# Shaping a minibinder against bacterioferritin

The target is bacterioferritin from Planctomycetota.

Target sequence: MATSRNIDVLNQLLMLQRYSLPTYVEGVSPWSRAGDERAAATLAQMVAAQKAMAARIAELIIERDGRIAKGGFPMEFTDLNMLSLEYLVRESIELQRPVIAEIEGCIERLRGDAEARHLAEELLGQEKGHLENLEETTKVLV

Starting binder sequence: SSIEEAKKIAEQAFENTYLEVSILGNDDPEAREILKKLRKEYKKIKKEKDLEELEELVKKVIELLEELEEEKKEYEEKNQ

The predicted pose of the binder on its target:
């Protein structure tokens, strides 16, 4: 059991879910900005799914006797809090691609823990689905 | 259905609360054991088909979450 390394990887995945751009915007300026209702619904669905996944990652860390890491939102997000919903969707798309690549790297590092690896693979599918939904939203807006 | 409604209540409570209280497990062995018990009981909810048993499981999950929230308040008061 590679418990310490796998805990670090699980905490990395936890930070990606807990501190996403849609979650930041919801916490600072809830969906009261002028914009497309579809864009707002897409971002809200993403936030809800990410919160649920964060809880699942946290319970696995606890089961493995790991510590829950503390983190924070990237400082770069403070530059984005006055944007239209359309612009936030486009920015979320750009940020989502490196997140997906990071998750793929995490999956390769989760050796010897089939449950953790399966959860990370489920997360990868979830985040790819988020990207598809965001992209669909921009096609309608253009 | 009443089964789907009961499961949704437990899911909402868990999703809204678990991450926030999970940090207690970092430094409090008693809280860590409650968190592990909570996971065990919550997983039973997904498999339960009998409404009366499901309602008891939901009640137990909510009670454990409330216990952890109260412990978090006490922890924060002692460390503030």
């Amino acid at each position: 059991m590679a418990t310490s390394r796998n805990i670090d990887v699980l905490n990395q995945l936890l930070m990606l879910q807990r501190y996403s751009l849609p979650t930041y915007v919801e916490g600072v300026s809830p969906w009261s900005r002028a914009g497309d209702e579809r864009a707002a619904a897409t971002l809200a669905q993403m936030v809800a799914a990410q919160k649920a996944m964060a809880a699942r990652i946290a319970e696995l860390i606890i089961e493995r006797d790991g510590r829950i890491a503390k983190g924070g939102f990237p400082m770069e997000f403070t530059d984005l809090n006055m944007l239209s919903l359309e612009y936030l969707v486009r920015e979320s798309i750009e940020l989502q691609r490196p997140v997906i690549a990071e998750i793929e790297g995490c999956i390769e590092r989760l050796r010897g823990d089939a449950e953790a690896r399966h959860l990370a693979e489920e997360l990868l599918g979830q985040e790819k689905g988020h990207l598809e939904n965001l992209e669909e939203t921009t096609k309608v807006l253009v | 259905s009443s089964i789907e409604e009961a499961k949704k209540i437990a899911e909402q409570a868990f999703e809204n609360t678990y991450l926030e209280v999970s940090i207690l497990g970092n430094d409090d062995p008693e809280a860590r054991e409650i968190l592990k018990k909570l996971r065990k009981e919550y997983k039973k909810i997904k498999k339960e088909k009998d409404l009366e048993e499901l309602e008891e499981l939901v009640k137990k999950v909510i009670e454990l979450l409330e216990e952890l929230e109260e412990e978090k308040k006490e922890y924060e008061e002692k460390n503030q």

Every structure and binding outcome here comes from computation, and none from measurement.

## The facing helices

What happens with Tyr18→Leu + Leu35→Met, in the binder's first and second helices?

Result: The pair is predicted to be strongly deleterious, so the starting design remains the incumbent. Tyr18 originally rests against target Ala58 and Glu59, and Leu35 against target Ile62. The variant cannot be placed reliably, and neither substitution can be blamed alone.

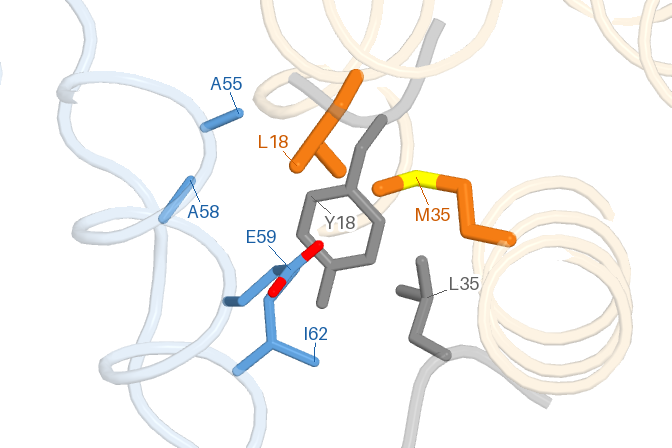
Tyr18→Leu + Leu35→Met, with old side chains in gray, new ones in orange, and target Ala55, Ala58, Glu59 and Ile62 in blue. Only one of the repeated predictions is pictured each time, with dashes for its possible hydrogen bonds; the discussion ignores those that don't recur across predictions.

How about Ser22→Ile + Asp28→Val, in the first helix and the following loop?

Result: Predicted binding diminishes sharply, and no dependable complex emerges. Ser22 sits against target Ile68, whereas Asp28 has no lasting partner. Isoleucine may crowd the interface, though the loop change could also matter.

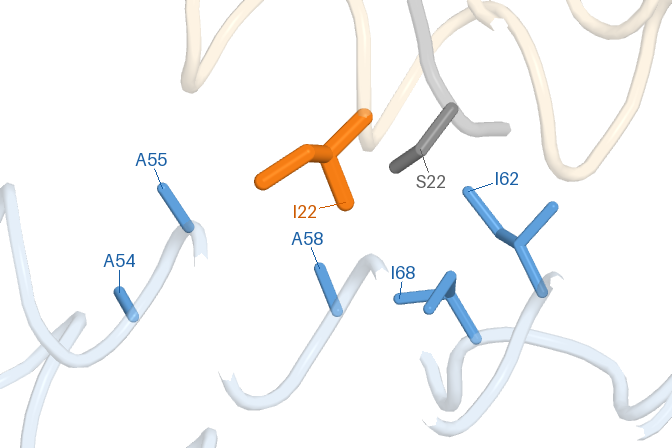
Ser22→Ile beside target Ala58, Ile62 and Ile68.

What follows from Ile23→Glu + Arg39→Tyr, one on each facing helix?

Result: This step is predicted to boost binding, and both substitutions enter the incumbent. Where Ile23 leaned on target Lys70, Glu23 forms salt bridges with target Arg18 and Lys70 and touches Ile68. Tyr39 gives up arginine's bridges to target Glu59 and Glu115 and lies along target Ala55, Arg56 and Glu59. An acid plausibly suits the basic patch, and a broad ring the helix surface, but their contributions are not separated.

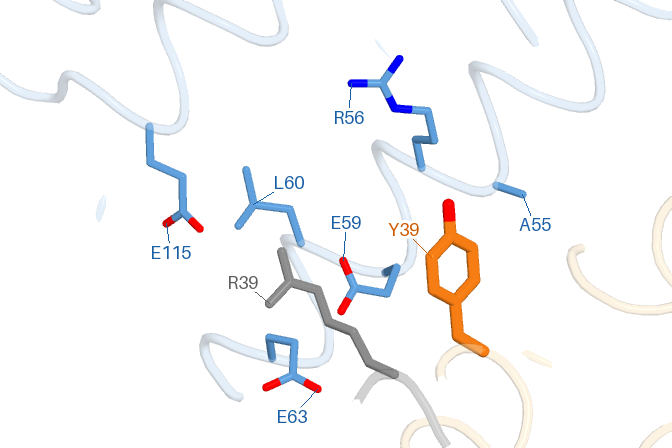
Arg39→Tyr among target Ala55, Arg56, Glu59, Glu63 and Glu115.

What does Tyr18→Arg + Glu20→Asp do to the first helix?

Result: It is predicted to be highly deleterious. The new arginine still touches target Ala55 and adds a salt bridge to Glu59, while position 20 only grazes target Arg18 either way. Elsewhere, binder Leu19 loses a backbone hydrogen bond with target Arg18, and binder Leu35 leaves target Ile62. Such losses may outweigh the new charge pairing.

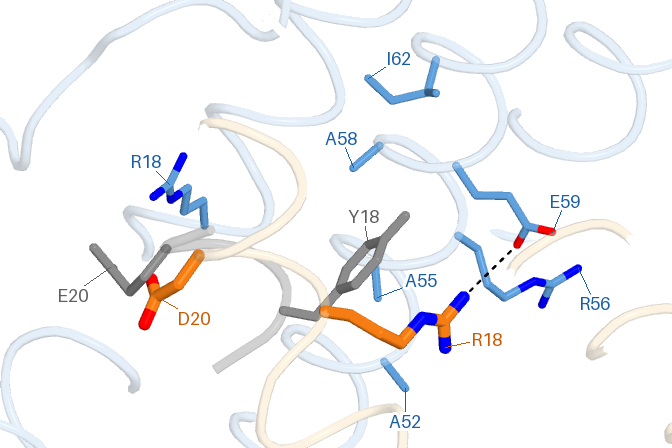
Tyr18→Arg + Glu20→Asp with target Arg18, Ala55 and Glu59.

## Around the target's loop and Lys51

Where does Asn26→Glu, at the end of the first helix, lead?

Result: On its own it is predicted to diminish binding greatly, leaving no trustworthy placement. Asn26 nestles against target Arg67 and Ile68 and hydrogen-bonds to the Ile68 backbone. Glutamate is longer and lacks the amide's hydrogen-bond donor, so it probably cannot reproduce that fit.

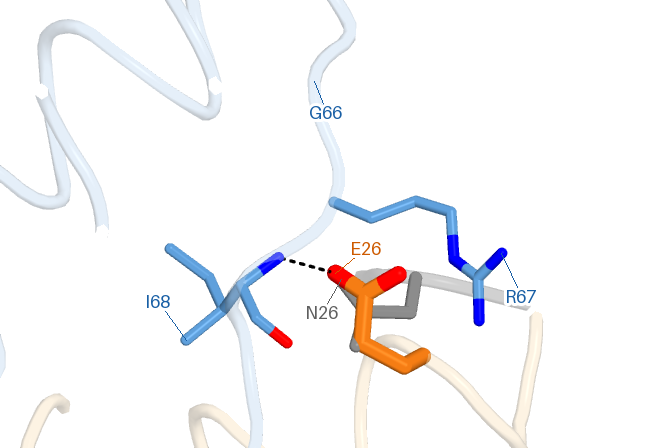
Asn26→Glu next to target Gly66, Arg67 and Ile68.

And a shorter side chain there, as part of Asn26→Ser + Tyr39→Met?

Result: A strongly deleterious effect is predicted, with the binder's position unresolved. Serine may fall short of the target's Ile68 backbone, and methionine lacks the flat ring that covered target Ala55, Arg56 and Glu59. Either could be responsible.

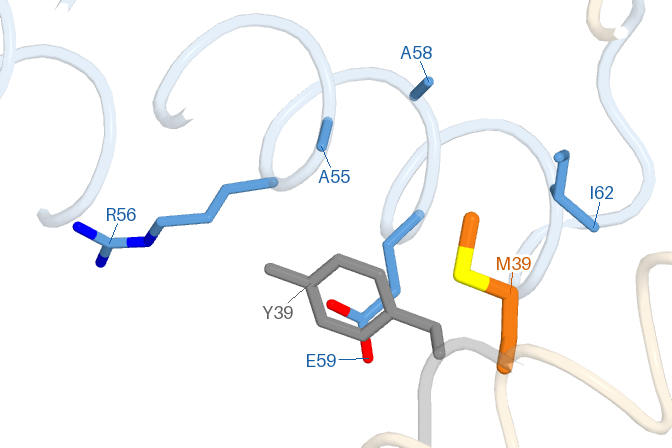
Tyr39→Met facing target Ala55, Arg56 and Glu59.

What comes of Asn16→Asp, midway along the first helix?

Result: The substitution is predicted to be neutral and is not kept. Asn16 only brushes target Lys51, and aspartate finds no stable contact despite its complementary charge.

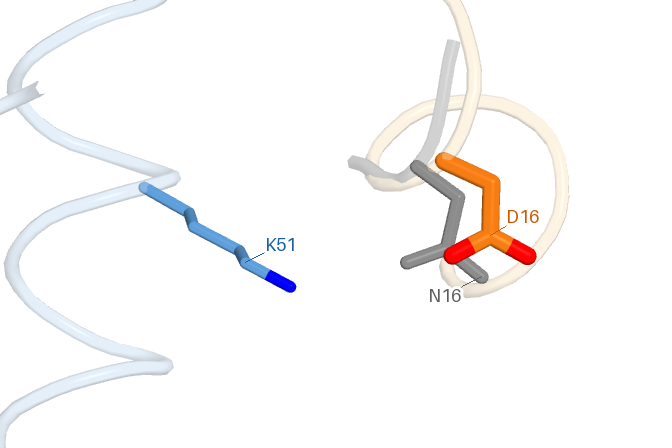
Asn16→Asp near target Lys51.

How does the binder take Asn26→Tyr + Lys36→Arg?

Result: Binding is predicted to diminish severely, and no credible arrangement is found. In the incumbent, second-helix Lys36 touches target Ile62 and Glu63 and pairs with Asp65. Arginine preserves that charge, so suspicion falls on the bulky ring at 26, especially as every replacement of Asn26 has accompanied a large predicted loss.

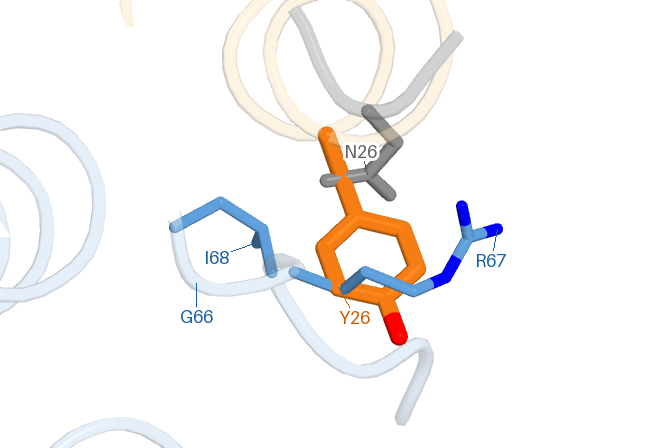
Asn26→Tyr laid onto the earlier design's pose, with target Gly66, Arg67 and Ile68.

## The helical face and its surroundings

What about Ile3→Leu, near the binder's amino terminus?

Result: It is predicted to be beneficial and joins the incumbent. Neither residue steadily touches the target, so direct contacts do not explain the gain. Farther along, binder Glu15 settles on target Ala52 and Ala55, and binder Asn16 hydrogen-bonds to target Lys51. Binder Phe14 leaves target Ala55, and Glu23 loses its bridge to target Arg18. A subtle shift of the helix is one possible reading.

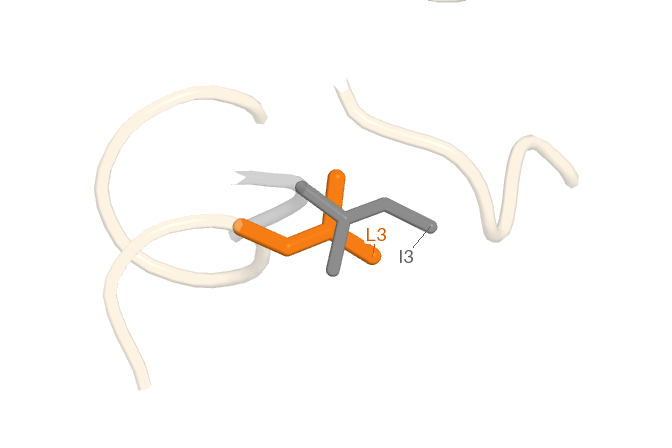
Ile3→Leu, with no target residue close enough to draw.

What should we expect from Tyr18→Ile + Tyr39→Glu?

Result: This step is predicted to be strongly deleterious. Ile18 keeps target Ala55 but trades Ala58 and Glu59 for Ile62. Glu39 replaces the ring's packing with a negative charge close to target Glu59 and Glu63. Repulsion is a likely contributor, although the pair does not isolate it.

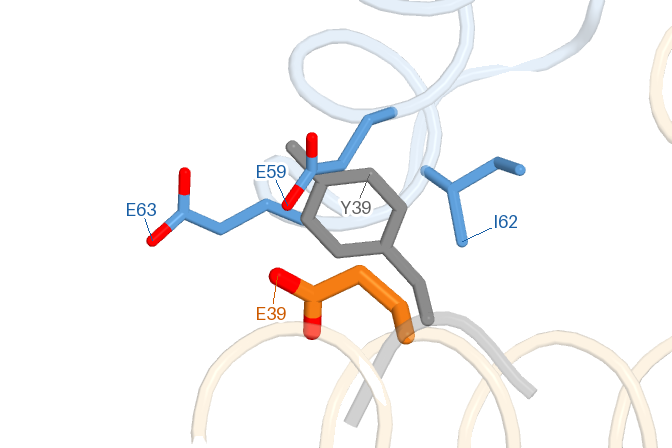
Tyr39→Glu, with the old binder laid onto the new pose beside target Glu59, Ile62 and Glu63.

How does Glu77→Ala, in the third helix, fare?

Result: The prediction is neutral, and the incumbent stands. Neither side chain engages the target, which fits the lack of effect.

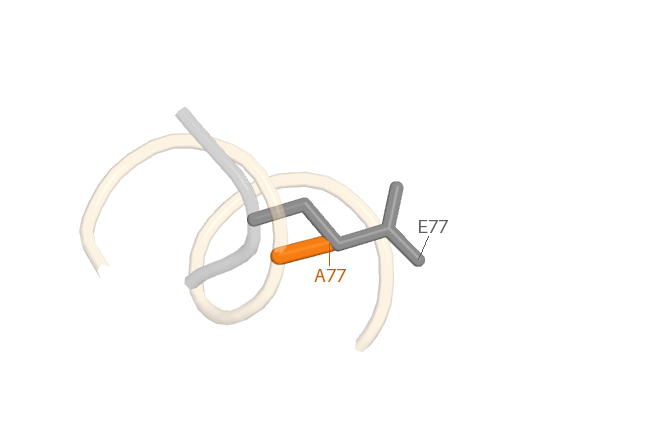
Glu77→Ala, with no target residue within drawing range.

## The acidic patch around Asp65

What is the effect of Asn16→His + Lys36→Arg?

Result: Together they are predicted to diminish binding. His16 loses asparagine's hydrogen bond to target Lys51. Arg36 keeps the bridge to target Asp65, adds one to Glu63 and hydrogen-bonds to the Ile62 backbone, but binder Arg32 lets go of target Asp65. Gains at one residue may thus be paid for at another.

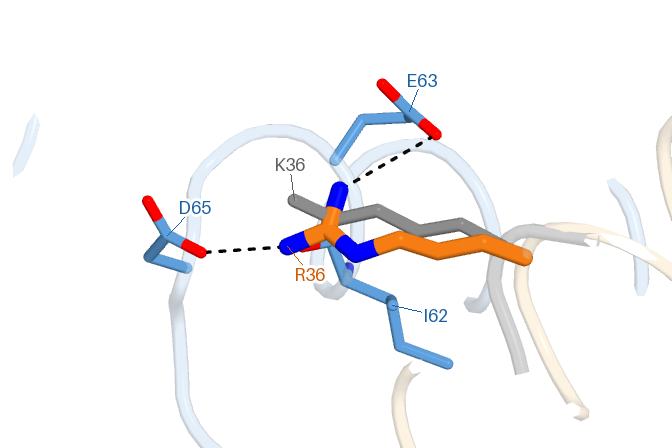
Lys36→Arg with target Ile62, Glu63 and Asp65.

Where does Tyr18→Ala + Arg32→Lys leave the design?

Result: The combination is predicted to be neutral and is not carried forward. Ala18 retains only target Ala55. Lys32, early in the second helix, exchanges the salt bridge with target Asp65 for hydrogen bonds to the backbone of Asp65 and Gly66. The ring at 18 therefore seems dispensable in this setting, though the substitutions could be offsetting each other.

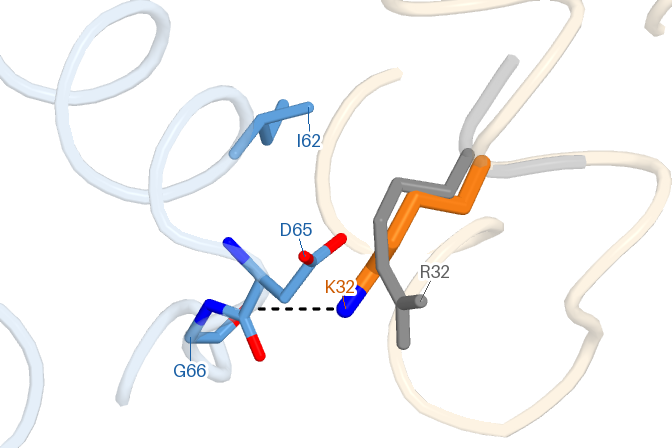
Arg32→Lys beside target Ile62, Asp65 and Gly66.

And Arg32→Ile by itself?

Result: This one is predicted to be deleterious. Isoleucine loses both the packing and the salt bridge with target Asp65 and scarcely reaches Ile62. A long, positive side chain appears better matched to this acidic loop position.

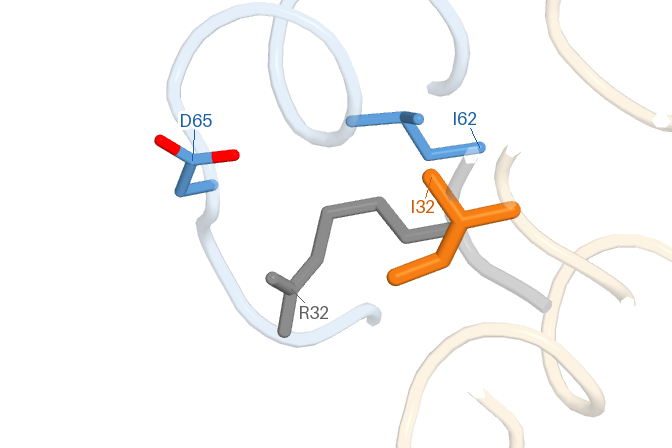
Arg32→Ile near target Ile62 and Asp65.

What does a different ring bring, in Tyr39→His?

Result: A large drop in binding is predicted. Histidine hydrogen-bonds to target Glu59 and touches Glu63, but abandons Ala55 and Arg56. Binder Asn16 also parts from target Lys51. This lone substitution suggests that tyrosine's coverage of the target helix is worth more than the added hydrogen bond.

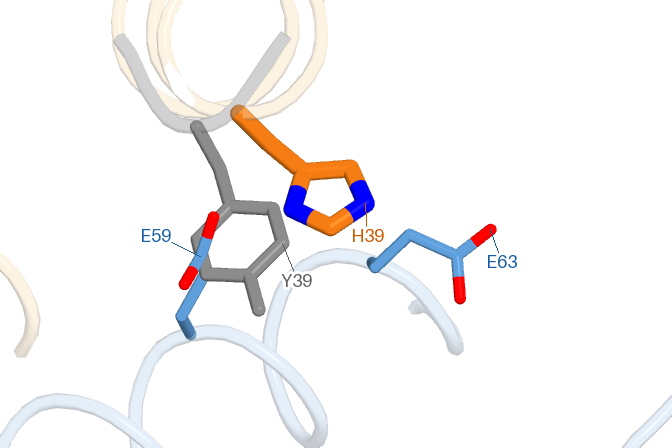
Tyr39→His, with the old binder laid onto the new pose by target Glu59 and Glu63.

## Along the first helix

How does Ser22→Arg play out?

Result: It is predicted to diminish binding drastically, and the binder has no convincing placement. Serine fits beside target Ile68, and both larger replacements, one hydrophobic and one charged, accompany steep predicted losses. Limited room is the simplest inference.

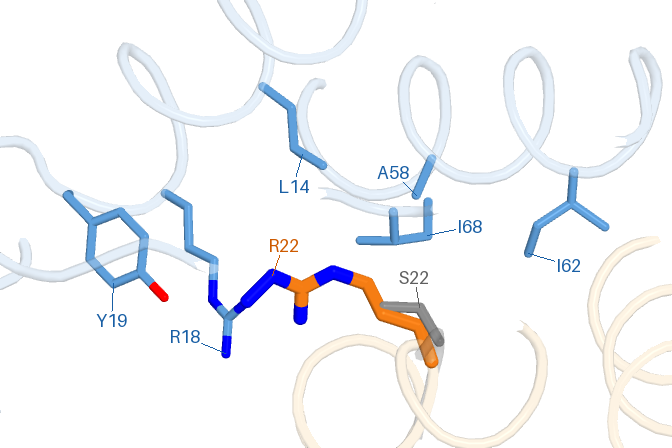
Ser22→Arg among target Leu14, Arg18, Tyr19 and Ile68.

What happens two turns earlier, with Glu15→Trp?

Result: Tryptophan is predicted to be strongly deleterious. Glu15 lies against target Ala52 and Ala55, whereas the indole covers Ala48, Lys51 and Ala52. Binder Asn16 loses its packing against target Lys51, and binder Arg32 its hold on target Asp65. The large ring may nudge the whole binder out of register.

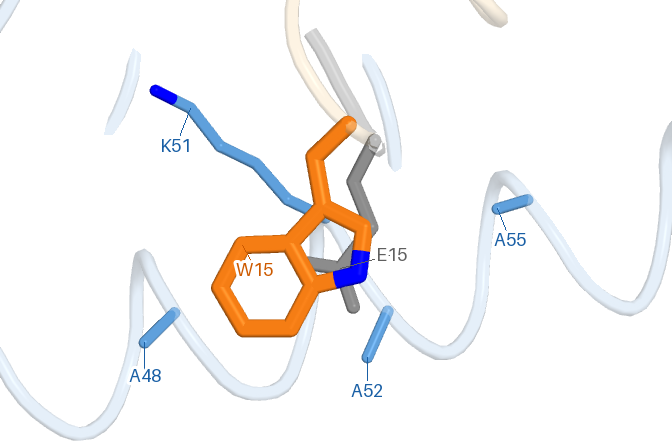
Glu15→Trp with target Ala48, Lys51, Ala52 and Ala55.

## The whole interface

The best design carries Ile3→Leu + Ile23→Glu + Arg39→Tyr and is predicted to bind far better than the start, through a confidently modelled interface.

Final binder sequence: SSLEEAKKIAEQAFENTYLEVSELGNDDPEAREILKKLYKEYKKIKKEKDLEELEELVKKVIELLEELEEEKKEYEEKNQ

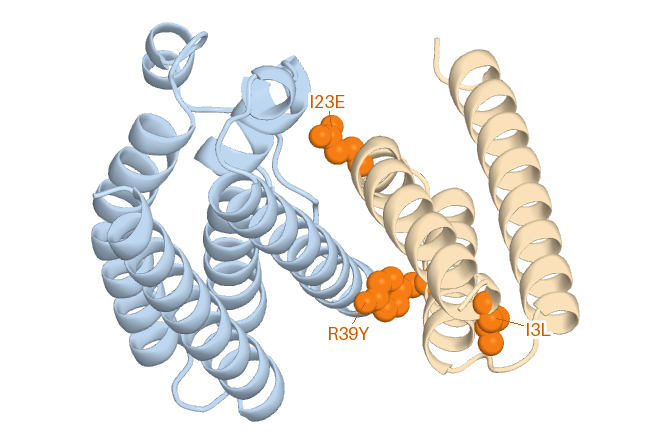
The final complex, with the target pale blue, the binder pale orange and the side chains that differ from the start as orange spheres.

On the binder's first helix, the predictions favor a small Ser22 beside target Ile68, the Asn26 amide at that residue's backbone, and an acidic Glu23 facing target Lys70, though Glu23 was never tested alone. Binder Glu15 and Asn16 meet the target helix around Lys51 to Ala55. Binder Leu19, Asp27 and Leu35 also make contacts, but their individual worth is untested. Leu3 is favored without any steady contact of its own.

On the second helix, the predictions favor Tyr39 across target Ala55, Arg56 and Glu59, and long basic side chains at 32 and 36 near target Asp65. They disfavor bulk at binder positions 15 and 22, the tested replacements of Asn26, isoleucine at 32, and histidine or, probably, an acid at 39. Position 18 is less settled: alanine is tolerated alongside Lys32, while leucine, isoleucine and arginine appear only in pairs predicted to be strongly deleterious.